Changing a minibinder against dihydrofolate reductase

The target is dihydrofolate reductase from Actinomycetes.

Target sequence: MSGHPSHKAESPDSRESASQLGMVWAQTTKGVIGRGGTMPWHLPEDLKHFSSLTTGHPVIMGRKTWESFPPKYRPLPGRTNIVVTRQEGWAGTPEAEGAVVVSSLDEALLESQFAPGNDHVWIVGGGEIYRQSMGLADVAVVTEIDSDVEGDTYAPELGEHWRRESTDPAEGWLESKNGTKYRIATWRRTED

Starting binder sequence: MLSEESFEILMKFLKGRDPEMRRRLRAIYEKNGGKISIEEIRKVNEKPDEIFEEMLKRLEERNQ

Predicted starting complex, target first:
Amino acid sequence: MSGHPSHKAESPDSRESASQLGMVWAQTTKGVIGRGGTMPWHLPEDLKHFSSLTTGHPVIMGRKTWESFPPKYRPLPGRTNIVVTRQEGWAGTPEAEGAVVVSSLDEALLESQFAPGNDHVWIVGGGEIYRQSMGLADVAVVTEIDSDVEGDTYAPELGEHWRRESTDPAEGWLESKNGTKYRIATWRRTED
Amino acid sequence: MLSEESFEILMKFLKGRDPEMRRRLRAIYEKNGGKISIEEIRKVNEKPDEIFEEMLKRLEERNQ
């Protein structure tokens, strides 16, 4: 087994490179991430991948993403769950139980720097939070699912300053137990 | 004096927020031989906002 890709040094003499802001999502090869408020695929292996990538680290999300998790999974265990919302009073509701509630991405980033495991901090959705993070994030870990399913919600577009650094597997696809083909692409931002 | 760890936390925070402030503070830190105080940081930041001040407050508490 090769070592952990996320712990491999990417640049010499940069203490800053050991503390990364990442984005993580899953999409079809055509960029679909949702249909009618749900994911239009079943890929248990991606849930395990997501958990393996993020557990032990702070996660940052918007309120709608938080609310999309089944209550039994909230807060995501083993992770400081930081939820961004400008909705007044939401922090005091039962729905917010277990969340560290902040009102902006800037506040979320501040909170994350004092949470356990902050050598990596993960943006886990939704679209607005991803969009705000494009100029800040160091890495994007994207599960690509080989599916022609139609959807109504699409992945954020990585800008011109993002490079596809690697894919697991290097060639071809992984195959889920249910036959769904997928791969995991790691993108790196190339501009300071 | 901020620890090296606390200084790097501040540098990461500033990376996407205020690159010019980041560069200025790193230059001072290096000129001082790897040392900088909260007071010195405040002198450089002529127009602090609430989030920046909260960061400094948290870093001070961390050093206690």

All structures and binding effects described here come from computational prediction, not from laboratory measurement.

1. One would expect the I51K mutant to bind more weakly than the starting design, our first baseline. I51, in the binder's fourth helix, rests against target E107. Lysine might seem a natural partner for that glutamate, but the mutant has no reliable docked structure, so its contacts cannot explain the loss. We keep I51.

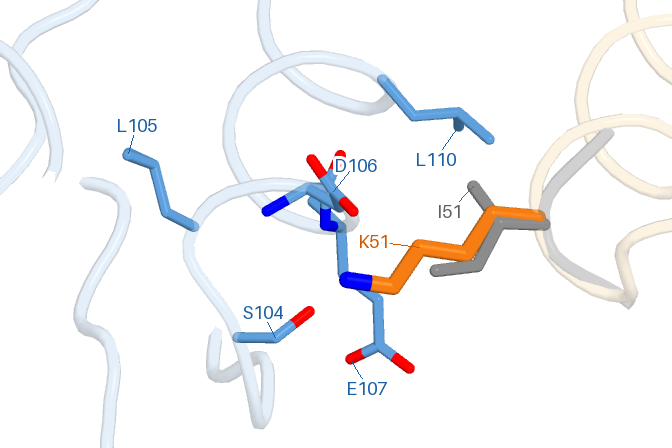
I51K overlaid on the earlier pose near target D106, E107 and L110, with the old side chain gray, the new one orange and target residues blue. The close-ups each come from a single predicted structure, whose polar contacts are dashed; the text goes by what most predictions agree on, which may be fewer bonds.

2. The G16W mutant shows far better predicted binding. Glycine, in the binder's first helix, only grazes target L136, whereas tryptophan packs against S19, L21, L109, Q113 and L136. The large ring probably fills a partly hydrophobic hollow that glycine leaves empty. Binder F13 also gains contact with target L109, and binder K15 hydrogen bonds to the target's S19 backbone. This mutant becomes the baseline.

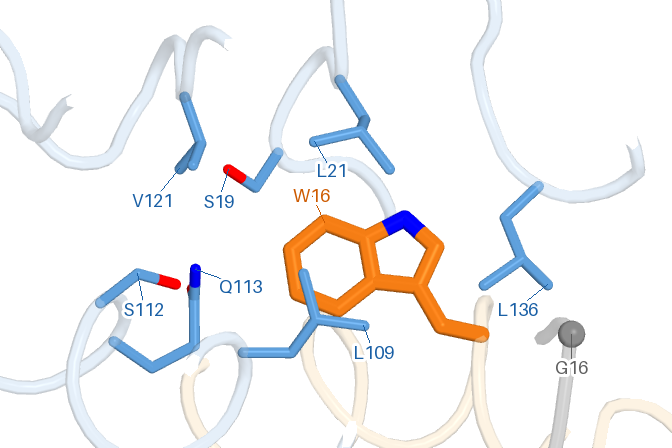
G16W among target S19, L21, L109, Q113 and L136.

3. Carrying I51L and M55L, the binder is predicted to roughly match the baseline. In the fourth helix, L51 keeps isoleucine's contacts with target D106 and L110 and adds E107, while L55 keeps target F114 but loses L110. Binder W16, R17 and E54 each lose a contact too. Exchanging one hydrophobic side chain for another seems tolerable here, but neither change is kept.

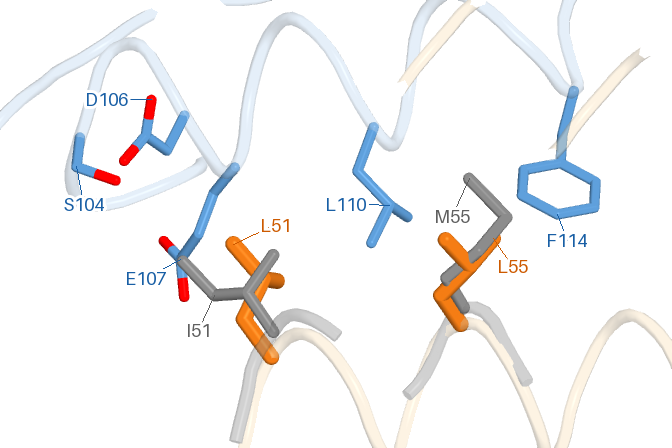
I51L and M55L beside target D106, E107, L110 and F114.

4. In terms of predicted binding, K15Y with R22Q is a large step backward. Binder K15 touches target A18, hydrogen bonds to the S19 backbone and forms a salt bridge with D138; tyrosine merely brushes D138. Position 22, in the second helix, has little contact before or after. Binder W16 gains a bond to the target's S19 backbone but loses L136. The bulky tyrosine may disturb its neighborhood, though R22Q could also contribute. The baseline stands.

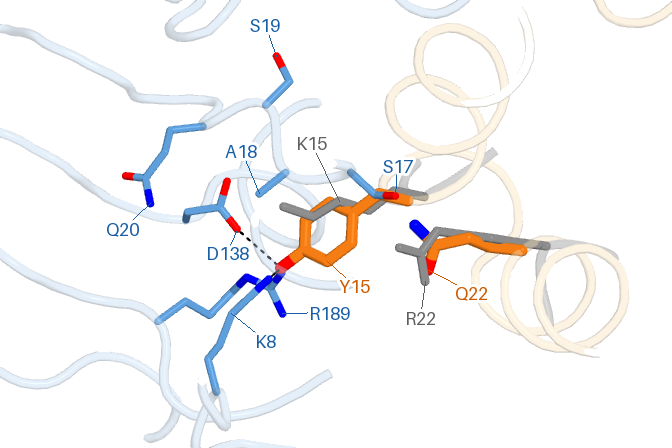
K15Y and R22Q near target S17, A18, S19 and D138.

5. With R26K and R58Y, one would expect much weaker binding than the baseline's. R26, in the binder's second helix, lies against target E16. R58, in the fourth, pairs with target E111 and packs against F114. Tyrosine cannot form that salt bridge, which may matter, but the mutant's placement is too uncertain to separate the two changes. Both are dropped.

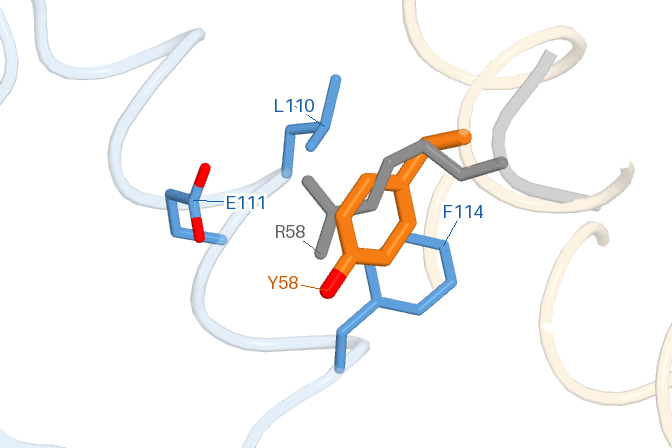
R58Y overlaid on the earlier pose beside target L110, E111 and F114.

6. The mutant with W16V and R22I shows far poorer predicted binding. Of tryptophan's five target partners, valine retains only L136, and binder K15 loses its salt bridge to target D138. Position 22 goes from faint contact to none that persists. Valine is probably too small for the hollow, although this pair does not isolate its effect. We keep the baseline.

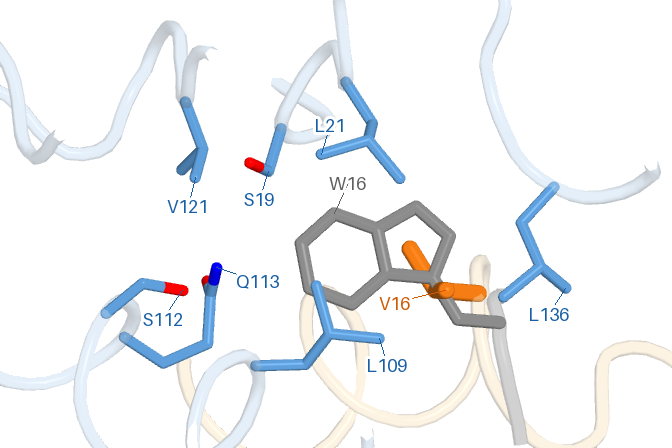
W16V among target S19, L21, L109, Q113 and L136.

7. A binder bearing F13S and I51F is predicted to fall far short of the baseline. F13, in the first helix, covers target L109 and L110, while binder I51 meets D106 and L110. No dependable arrangement emerges for the mutant. Small, polar serine would leave the leucines less covered, and phenylalanine may crowd position 51, but either explanation is conjecture. Neither change stays.

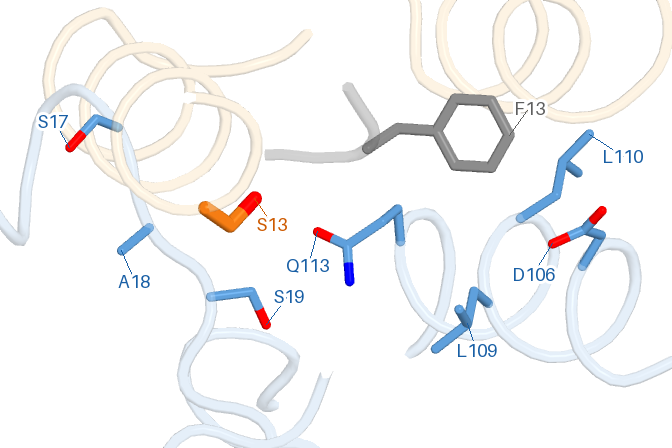
F13S overlaid on the earlier pose near target L109, L110 and Q113.

8. For predicted binding, K12Q with K15R is an improvement over the baseline. In the first helix, Q12 gives up lysine's contacts with target A18, Q113 and N118, stays against S19, and hydrogen bonds to S17 and the S19 backbone. Binder R15 preserves the S19 backbone bond and D138 salt bridge and adds a bond to target S17, though it approaches the similarly charged target R189. The extra hydrogen bonds to this loop may account for the gain. Both changes enter the baseline.

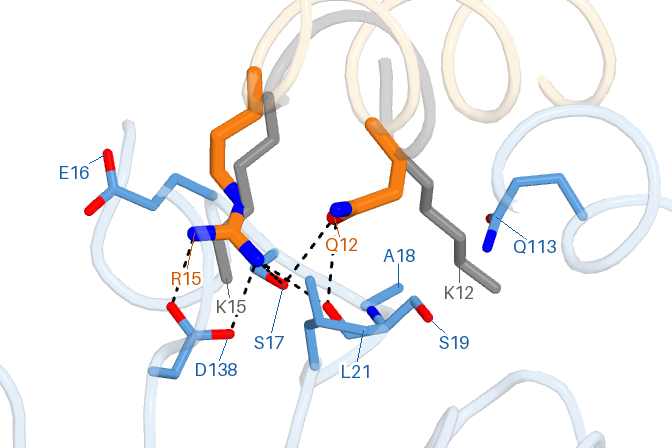
K12Q and K15R near target S17, S19, Q113 and D138.

9. One would expect the mutant with Q12R and R17Y to bind more tightly than the baseline. Binder R12 trades glutamine's bonds to target S17 and S19 for bonds to Q113 and N118, while still lying against S19. Arginine's length and multiple hydrogen bond donors plausibly suit this polar patch. Binder Y17 packs against target D106 in place of a salt bridge, so that charge pair appears dispensable. The credit cannot be divided, and both changes are carried forward.

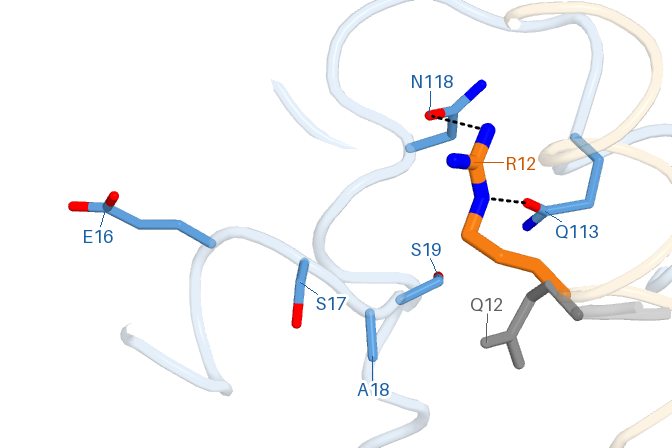
Q12R near target S17, S19, Q113 and N118.

10. The mutant with W16F and I51Y shows much poorer predicted binding. Binder F16 keeps target L21 and L109 and picks up A9, but loses S19 and Q113. Binder Y51 retains target D106 and E107 and adds a hydrogen bond to S104, and binder R58 gains L110. More contacts evidently need not mean a better fit: the smaller ring at 16, the larger side chain at 51, or both may be responsible. The baseline stays.

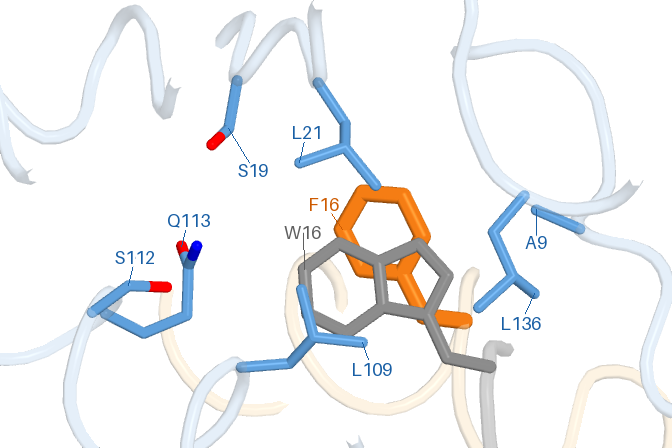
W16F near target A9, S19, L21, L109 and Q113.

11. Given I9Y and R12E, the binder is predicted to perform far worse than the baseline. I9, in the first helix, rests on target F114, and binder R12 donates hydrogen bonds to Q113 and N118. Glutamate reverses the charge and cannot donate those bonds, while tyrosine needs more room than isoleucine. With no trustworthy model of the bound mutant, these remain possibilities. Both changes are discarded.

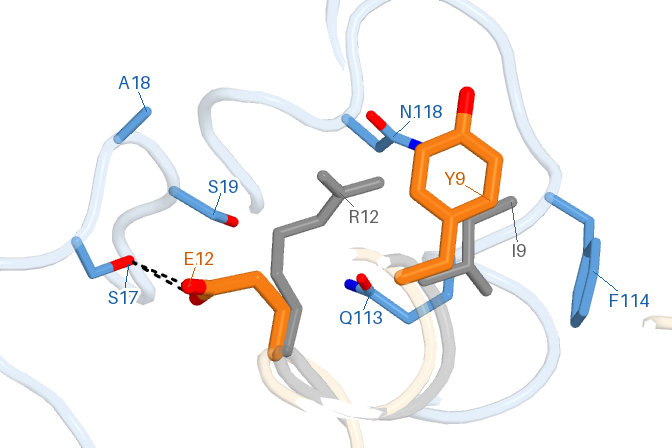
I9Y and R12E near target S19, Q113, F114 and N118.

12. In predicted binding, F13L with L59H is a major setback. Binder L13 keeps target L110 but exchanges L109 for Q113. H59, in the fourth helix, still meets target F114, as leucine did. However, binder I9 and M55 both lose F114, while binder R62 gains it. A smaller residue at 13 and a more polar one at 59 may together loosen the hydrophobic packing. We retain the baseline.

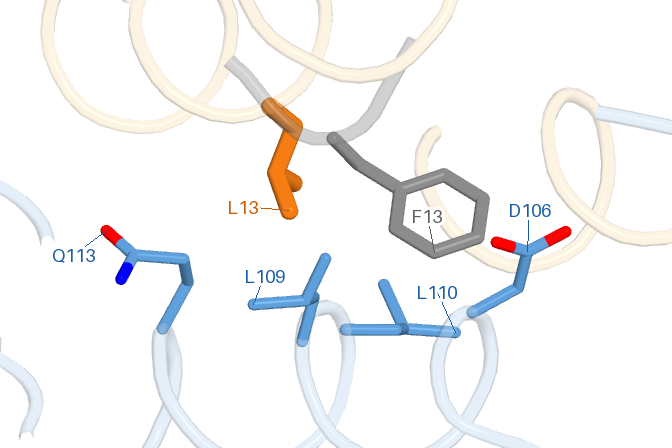
F13L beside target L109, L110 and Q113.

13. With W16I and R58I, one would expect far weaker binding than the baseline's. Binder I16 contacts target A9, L21 and L136, losing S19, L109 and Q113. Binder I58 stays on target F114 but cannot pair with E111. Binder R12 and R15 also shift from target S19 to Q20, suggesting that the first helix sits differently. Hydrophobicity alone seems insufficient at these positions, and neither change is adopted.

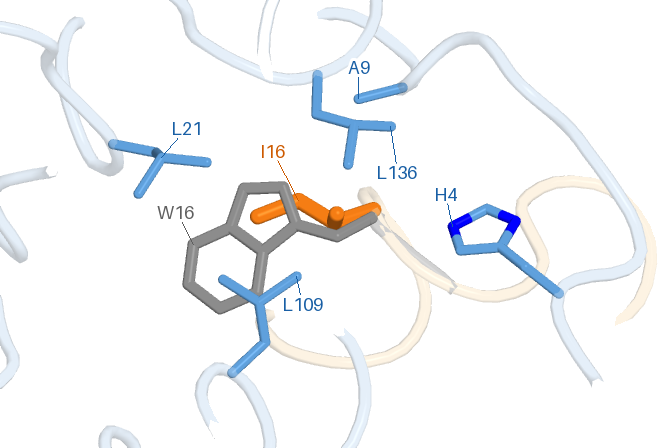
W16I near target A9, L21, L109 and L136, with the old binder overlaid on the new pose.

14. The mutant with W16R and E54A shows poorer predicted binding. Binder R16 touches target A9, L21 and L136, bonds to the L136 backbone and forms a salt bridge with D138, but gives up S19, L109 and Q113. In the fourth helix, A54 scarcely reaches target L110, against which glutamate packs. Binder R15 also loses its bond to the target's S19 backbone. The new polar contacts apparently do not repay these losses, so the baseline holds.

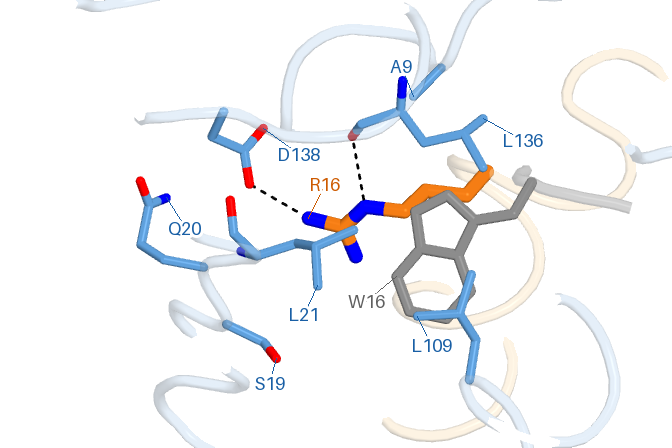
W16R near target A9, L21, L136 and D138.

15. Carrying M55L and R58Y, the binder is predicted to underperform the baseline. Binder L55 keeps target L110 but loses F114, and Y58 keeps F114 without the E111 salt bridge. Binder I9 and L59 also leave F114, and binder E54 comes near the similarly charged target E111. Since M55L was tolerated in mutant 3, suspicion falls on R58Y, although the backgrounds differ. Both are set aside.

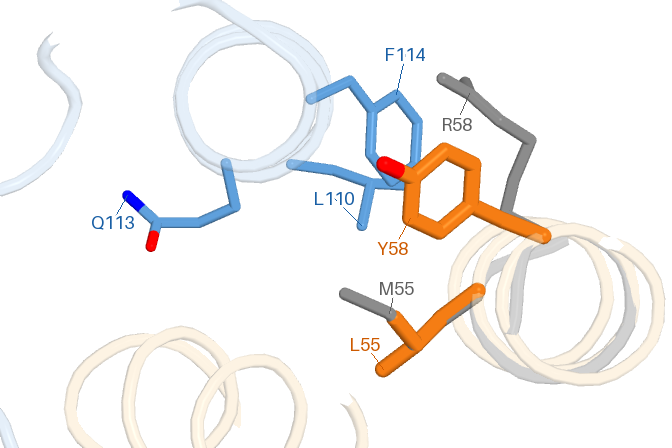
M55L and R58Y near target L110, Q113 and F114, with the old binder overlaid on the new pose.

16. In terms of predicted binding, R15G with K31E is neither a clear gain nor a clear loss. Glycine gives up arginine's bond to the target's S19 backbone and its salt bridge with D138. Binder position 31, in the second helix, has no lasting target contact either way. Those polar contacts therefore seem optional, and their loss alone is unlikely to explain mutant 4. The baseline is unchanged.

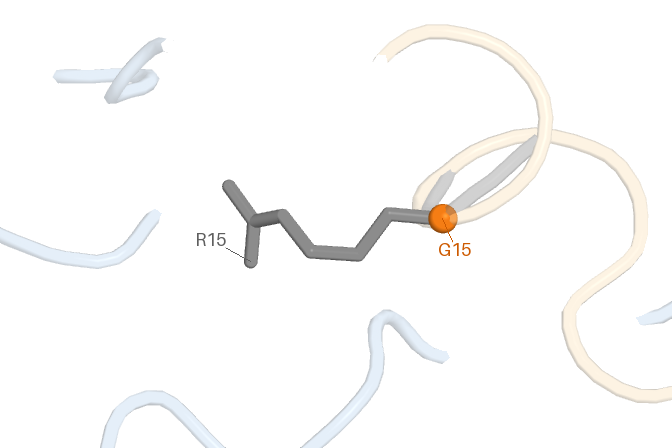
R15G, with the old binder overlaid on the new pose and no target residue close enough to draw.

The best design overall is mutant 9, which differs from the start by K12R, K15R, G16W and R17Y. It is predicted to bind far better than the start, with a confidently modelled interface.

Final binder sequence: MLSEESFEILMRFLRWYDPEMRRRLRAIYEKNGGKISIEEIRKVNEKPDEIFEEMLKRLEERNQ

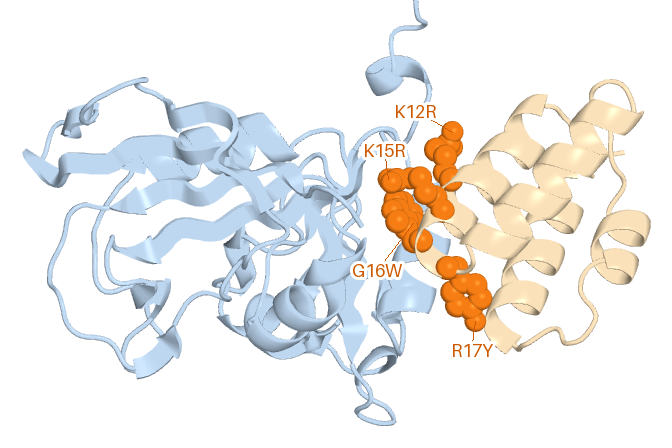
The final complex, with the target pale blue, the binder pale orange and side chains that differ from the start as orange spheres.

The predictions favor a binder whose first and fourth helices cover the target helix bearing L109, L110, Q113 and F114. The clearest preference is tryptophan at binder position 16, reaching target S19, L21, L109 and Q113. It is the only gain traced to a single change, and every mutant replacing it fares worse, though each carries a second change. Around it, the predictions favor phenylalanine at 13 over the target's leucines, an aliphatic side chain at 51, and hydrophobic residues at 9, 55 and 59 against target F114, with binder E54 resting on L110.

Among the polar positions, they favor arginine at 12 for target Q113 and N118, accompanied by tyrosine at 17 against D106, and arginine at 58 for both E111 and F114. Position 15 appears to accept lysine, arginine or glycine. The predictions argue against lysine at 51 and, less directly because the changes come in pairs, against smaller residues at 13 or 16, aromatics at 9, 15 or 51, glutamate at 12, histidine at 59 and loss of the positive charge at 58.